Target, a bacterial integron gene cassette protein: MSAIEYKNNGFQLSLDPLEFEERTSSIAFSISISLKTKPDHSLLTQSIEYKYPHVWVETDELNRFEKELMENPKARLRNMSGCVLFSVYEIEGVTHFEINPEGEHGSSKENRINAKVLLGAGVKQALSLSFSGYPKWW

Starting design, an 88-residue minibinder: NTLTVNLREVDLDDDDDGSIVRTLDVEVEMDDGRSFRIRNIGLGARFRVRRRDLEGGRVELEIEVFDDDGDELAEFDIIVPEENVRVQ

This is the structural model for those sequences.
Amino acid sequence: MSAIEYKNNGFQLSLDPLEFEERTSSIAFSISISLKTKPDHSLLTQSIEYKYPHVWVETDELNRFEKELMENPKARLRNMSGCVLFSVYEIEGVTHFEINPEGEHGSSKENRINAKVLLGAGVKQALSLSFSGYPKWW
Amino acid sequence: NTLTVNLREVDLDDDDDGSIVRTLDVEVEMDDGRSFRIRNIGLGARFRVRRRDLEGGRVELEIEVFDDDGDELAEFDIIVPEENVRVQ
Repeated sequence: MSAIEYKNNGFQLSLDPLEFEERTSSIAFSISISLKTKPDHSLLTQSIEYKYPHVWVETDELNRFEKELMENPKARLRNMSGCVLFSVYEIEGVTHFEINPEGEHGSSKENRINAKVLLGAGVKQALSLSFSGYPKWW
Repeated sequence: NTLTVNLREVDLDDDDDGSIVRTLDVEVEMDDGRSFRIRNIGLGARFRVRRRDLEGGRVELEIEVFDDDGDELAEFDIIVPEENVRVQ
């Protein structure tokens, strides 16, 4: 099974299918998000890596996310529990890629991480092509 | 659940405007297996770290990452137990 992948300018998103559940029409993905940068005139390399090792996503949700990437100001991909895994929106030519934007059910007493990565223009539309170009083997 | 946040050359006691740091190494692994990592290799990296104390012995760390032009590349909001934060 092929992964859904996007790679550009040091940014990489990968949804690697692990399992398919026919009863719920859902796919378990390993999701990897990374950004590597090298500032000009510097030997510095920065890397940011975030991984969801095993998350269930309905195939209907993938289809909806694909349409939102192309047609809506903000696109959100949710797991089967309704939790937003990541969201994508563009403001003034800057694509915002937010990871775990709504946190862990709102409790301030739980450990959590959320993140936002700022990307170049047109990345939201380009991501749409990666999701639409993926063969729907399900 | 093991959360480790390593900060170098950071003065977390000056939290009002945050501290600019030269190196930042963050590793977080959640109970459900999610992981998050920031690595910085070399000189010239610019990070702003702000700390806010929360109830229950937890801290919130706000981390901003900048490019060479001073423009923001990324933001992070991390909530962890205070004992998991190490400042070197």

The site centres on two target strands, Gln46–Tyr52 and Arg112–Leu118, and their neighbouring loops. The binder's third strand pairs with the first through backbone hydrogen bonds, and its sixth strand with the second. All structures and outcomes here are computed, with each predicted complex judged at its interface, and none is measured. Each mutant is a variant of the binder, compared with the parent sequence, the best design so far.

## Positions 34, 36 and 73

Problem: How does R34Y+F36Y+L73V fare?

Solution: It ranks far lower. Binder Arg34 lay against target Tyr52 and formed a salt bridge with Glu104; tyrosine instead meets target Pro53, Val55 and His105. Binder Tyr36 and Val73 keep the old contacts, but binder Ser35 and Arg37 lose their backbone hydrogen bonds. Weakened strand pairing probably contributes.

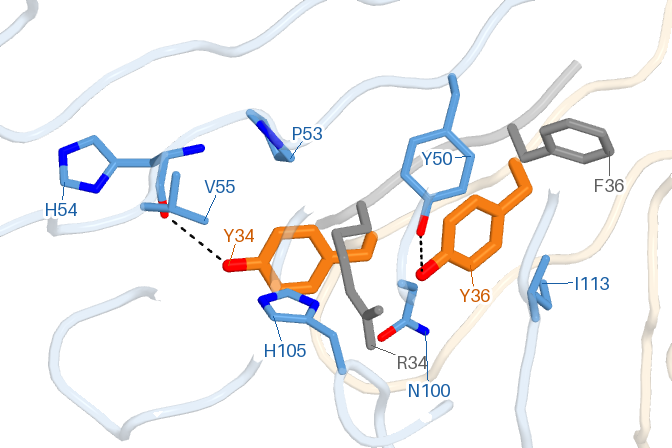
F36Y and R34Y near target Tyr50, Pro53 and His105, with old side chains gray, new ones orange and target residues blue. The close-ups each come from a single predicted structure, whose polar contacts are dashed; only those that persist from model to model count as bonds in the text.

## Positions 34, 36 and 58

Problem: What does R34F+F36Y+R58H do?

Solution: Predicted binding is greatly reduced. Binder Phe34 touches target Tyr52, His105 and Ile113 but cannot form the salt bridge. The hydrogen bond from binder position 58 moves from the backbone of target Lys109 to that of Glu110. F36Y recurs, so its added hydroxyl beside target Tyr50 and Ile113 is suspect, though never tested alone.

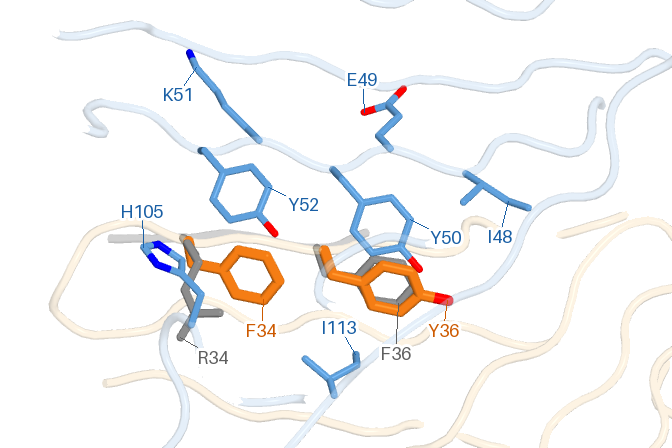
R34F and F36Y near target Tyr50, Tyr52 and Ile113.

## Positions 28, 34 and 75

Problem: What follows from V28K+R34E+E75Y?

Solution: The mutant is far inferior by the score. Binder Lys28 puts a charge against hydrophobic target Ile113. Binder Glu34 hydrogen-bonds to target Tyr50 but gives up the salt bridge, and binder Tyr75 loses another to target Lys116, which binder Glu72 takes over. Any of these could be costly.

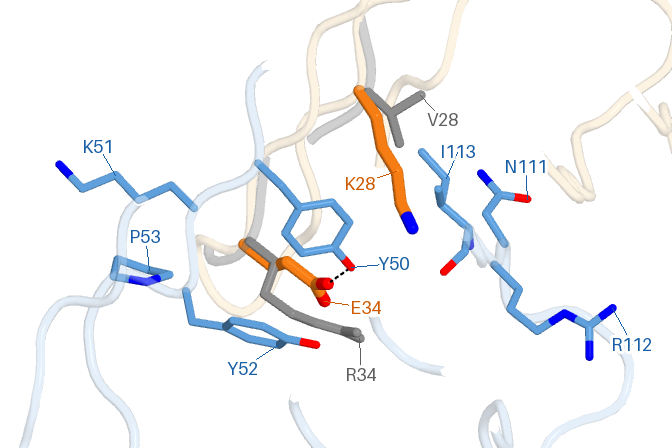
R34E and V28K near target Tyr50, Tyr52 and Ile113.

## Positions 1, 39 and 76

Problem: How does N1E+R39E+F76K compare?

Solution: It is predicted to be strongly deleterious. The complex cannot be modelled reliably, so its contacts are unknown. Binder Phe76 rested on target Ile48 and Ala115, a nonpolar patch that plausibly disfavours lysine.

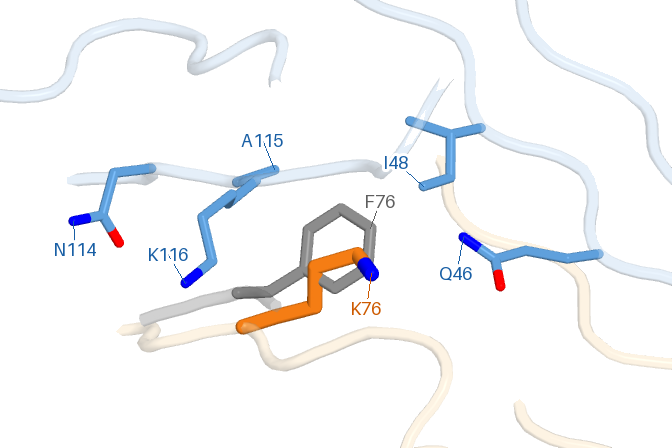
F76K near target Ile48 and Ala115.

## Positions 36, 68 and 76

Problem: What is the effect of F36K+D68R+F76Y?

Solution: The mutant ranks lower. Binder Lys36 gains a salt bridge to target Glu104, but its charge sits by hydrophobic Ile113. Binder Arg68 loses aspartate's contacts with target Pro39 and Asp40, while binder Tyr76 adds a hydroxyl near target Ile48 and Ala115. The new bridge apparently cannot compensate.

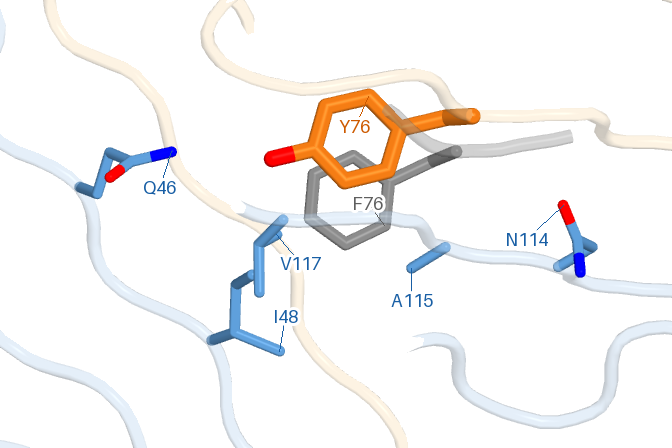
F76Y near target Ile48 and Ala115.

## Positions 39 and 75

Problem: Where does R39P+E75Y rank?

Solution: It ranks below the parent sequence. Proline has no amide hydrogen, and binder position 39 loses its backbone hydrogen bond to target Ser47. Binder Tyr75 stays paired with target Lys116 but again lacks the salt bridge. Either loss could explain the drop.

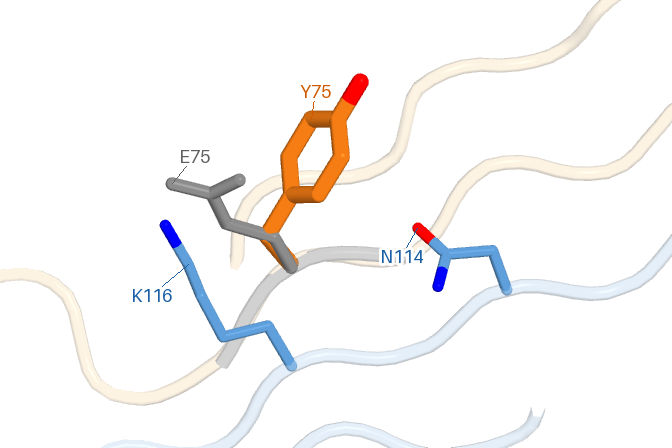
E75Y near target Asn114 and Lys116.

## Positions 72 and 73

Problem: Does E72F+L73T change predicted binding?

Solution: It is essentially unchanged. Binder Phe72 leans on target Leu118 as glutamate did, and binder Thr73 keeps the backbone hydrogen bond to that residue, a bond that needs no particular side chain.

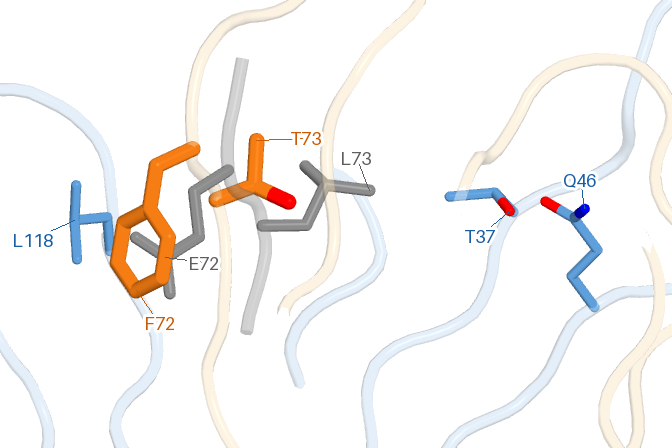
L73T and E72F near target Thr37, Gln46 and Leu118.

## Positions 43 and 54

Problem: What comes of L43A+L54I?

Solution: The pair is predicted to be neutral. Binder loop position 43 only grazes the target before and after, and position 54 makes no consistent contact, so little seems at stake.

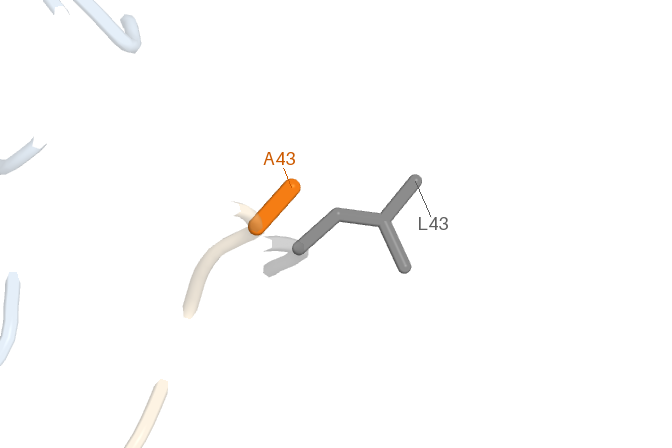
L43A, with no target residue close enough to draw.

## Positions 2 and 41

Problem: How does T2S+I41G perform?

Solution: It ranks about level. Binder position 2 has no stable target contact, and binder Ile41 merely brushed target Leu44 and Thr45, so removing its side chain probably sacrifices little.

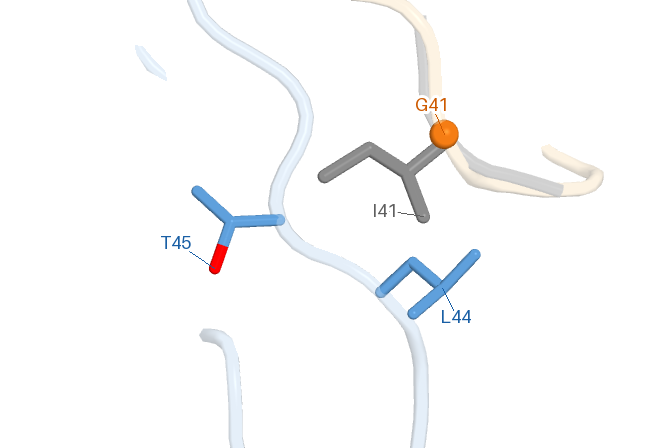
I41G near target Leu44 and Thr45.

## Positions 41 and 58

Problem: What happens with I41L+R58L?

Solution: It is predicted to impair binding. Binder position 41 remains marginal. Binder Leu58 still touches target Lys109 but cannot hydrogen-bond to its backbone as arginine did, and binder Arg34 loses its salt bridge. This polar target loop seems to prefer a hydrogen-bonding partner.

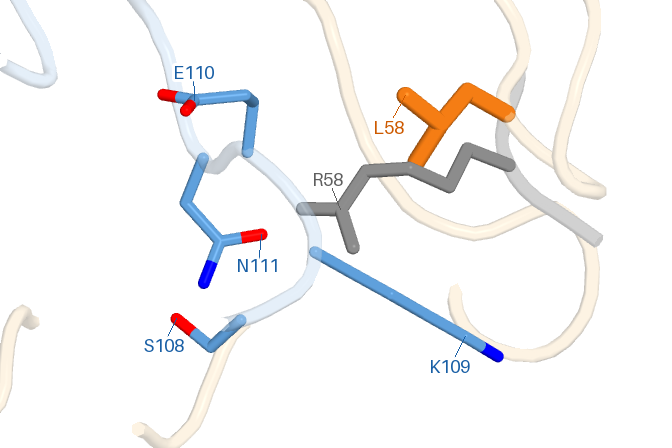
R58L near target Lys109, Glu110 and Asn111.

## Positions 36, 73 and 79

Problem: How does F36L+L73I+I79V fare?

Solution: Predicted binding is improved, and all three mutations enter the parent sequence. Binder Leu36 still meets target Tyr50 and Ile113, while binder Ile73 and Val79 keep their backbone bonds to target Leu118 and Arg112. Binder Glu60 gains a salt bridge to target Arg112. Smaller hydrophobic side chains at 36 and 79 may let the strands settle better, though no mutation can be credited alone.

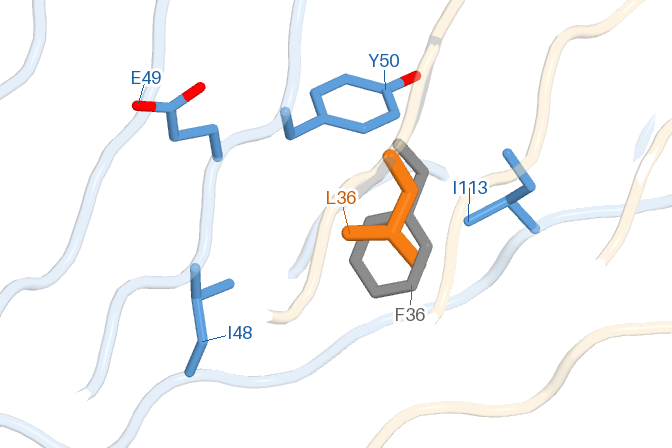
F36L near target Ile48, Tyr50 and Ile113.

## Positions 34, 58 and 72

Problem: What does R34V+R58H+E72W do?

Solution: It ties with the parent sequence, roughly, and is not kept. Binder Val34 lies against target Tyr50 and Tyr52 without the salt bridge. Binder His58 preserves the hydrogen bond that arginine now makes to target Asn111, and binder Trp72 covers target Lys116 and Leu118. The bridge from position 34 appears dispensable here, unless the added packing offsets its loss.

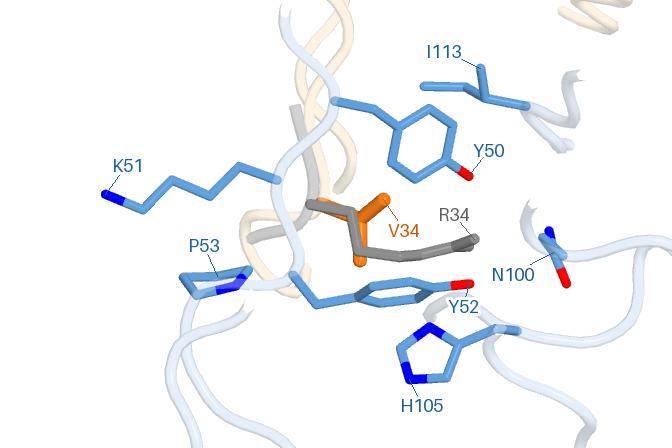
R34V near target Tyr50 and Tyr52.

## Positions 30 and 76

Problem: How does M30L+F76P compare?

Solution: It is superior by the score, and both mutations are carried forward. Binder Leu30 keeps methionine's contacts with target Asn111, Arg112 and Ile113. Binder Pro76 gives up phenylalanine's packing on target Ile48 and Ala115 and only skims the surface. Elsewhere, binder Leu54 reaches target Ser108 and binder Ile73 reaches target Leu35. The binder may have shifted slightly, but the contacts do not clearly explain the gain.

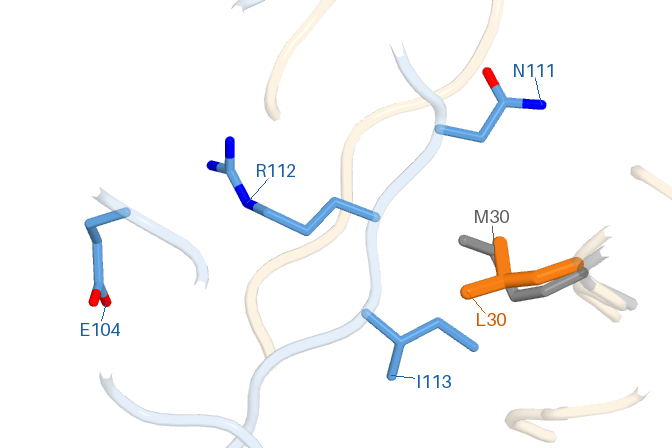
M30L near target Asn111, Arg112 and Ile113.

## Positions 43, 45 and 68

Problem: Does L43E+A45I+D68E alter the ranking?

Solution: It scarcely moves, and the parent sequence stays. Binder Glu43 gains a hydrogen bond involving backbone with target Gln46, and binder Ile45 meets target Thr37 and Gln46. Binder Asp68 sat near like-charged target Asp40, whereas glutamate rests on target Pro39. These extra loop contacts evidently count for little.

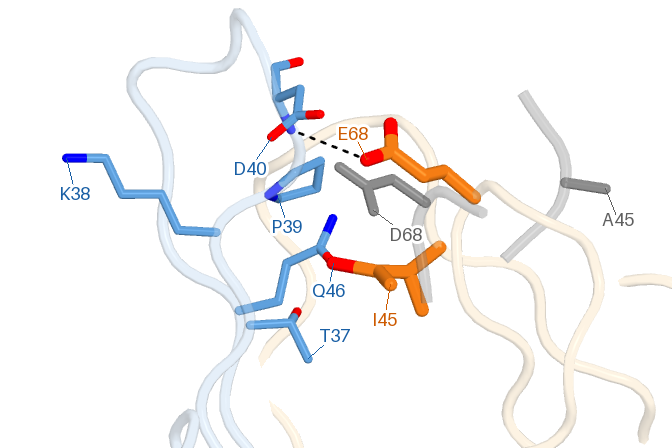
D68E and A45I near target Thr37, Pro39, Asp40 and Gln46.

## Positions 36 and 38

Problem: What is the effect of L36M+I38S?

Solution: The pair is predicted to be deleterious. Binder Met36 keeps target Ile113 and also reaches Ile48, but binder Ser38 hardly meets target Ile48, which isoleucine covered. Lost hydrophobic packing is a likely cause, although methionine may contribute.

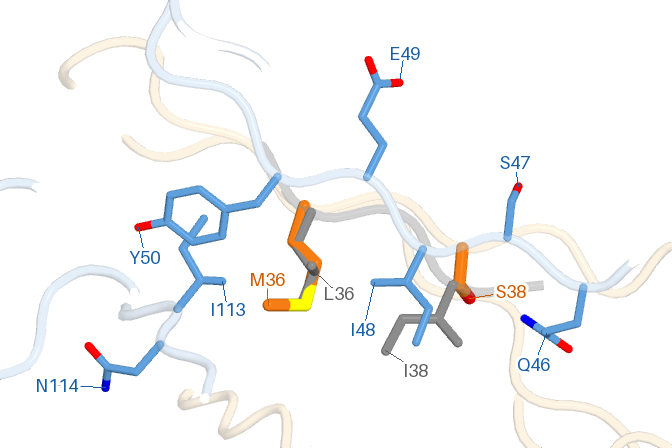
L36M and I38S near target Ile48 and Ile113.

## Positions 13, 39 and 43

Problem: What follows from D13S+R39L+L43E?

Solution: Predicted binding is about unchanged. Binder positions 13 and 43 make little or no target contact. Binder Leu39, unlike proline, retains the backbone hydrogen bond to target Ser47, suggesting that the backbone matters more here than arginine's charge.

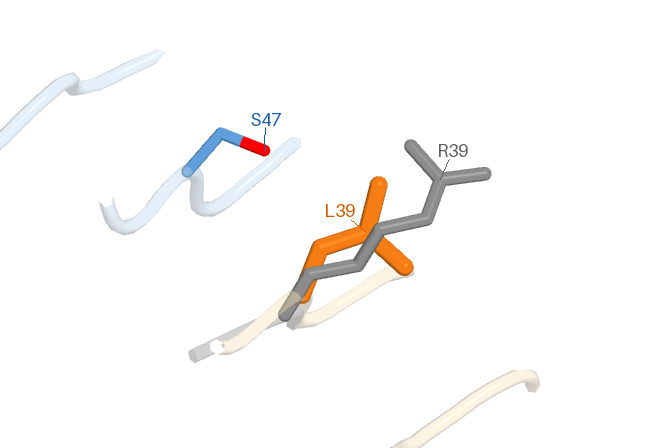
R39L near target Ser47.

## The resulting design

The best design carries M30L+F36L+L73I+F76P+I79V. It ranks far higher than the start, and its interface is predicted with confidence.

Final sequence: NTLTVNLREVDLDDDDDGSIVRTLDVEVELDDGRSLRIRNIGLGARFRVRRRDLEGGRVELEIEVFDDDGDEIAEPDIVVPEENVRVQ

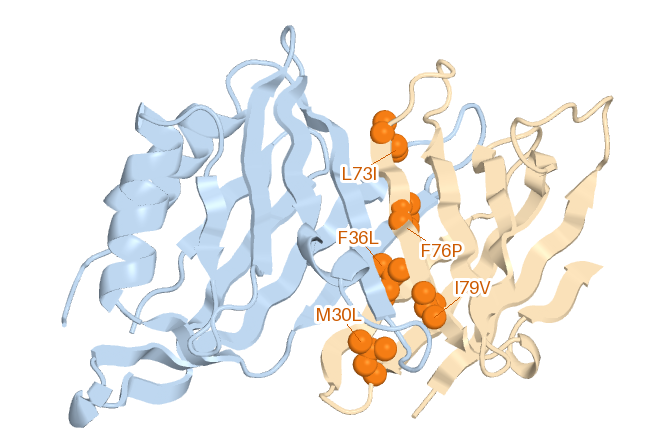
The whole final complex, with the target pale blue, the binder pale orange and side chains that differ from the start as orange spheres.

The predictions favor intact pairing along both target strands. Binder positions 35, 37, 39 and 41 bond to the backbone of target Lys51, Glu49, Ser47 and Thr45. Binder positions 73, 75, 77 and 79 do the same with target Leu118, Lys116, Asn114 and Arg112.

They also favor aliphatic side chains over the hydrophobic centre: binder Val28, Leu30 and Leu36 on target Ile113, and binder Ile38 and Val65 on target Ile48. Binder position 76 needs no aromatic ring and accepts proline. At the polar rim, the favored design has a hydrogen-bonding side chain at binder position 58, Glu60 opposite target Arg112, and Glu75 beside target Lys116. Binder positions 41, 43 and 72 appear tolerant.

The changes to avoid, all judged in combination with others, are lysine at binder position 28, tyrosine or lysine at 36 and 76, serine at 38, proline at 39, leucine at 58 and tyrosine at 75.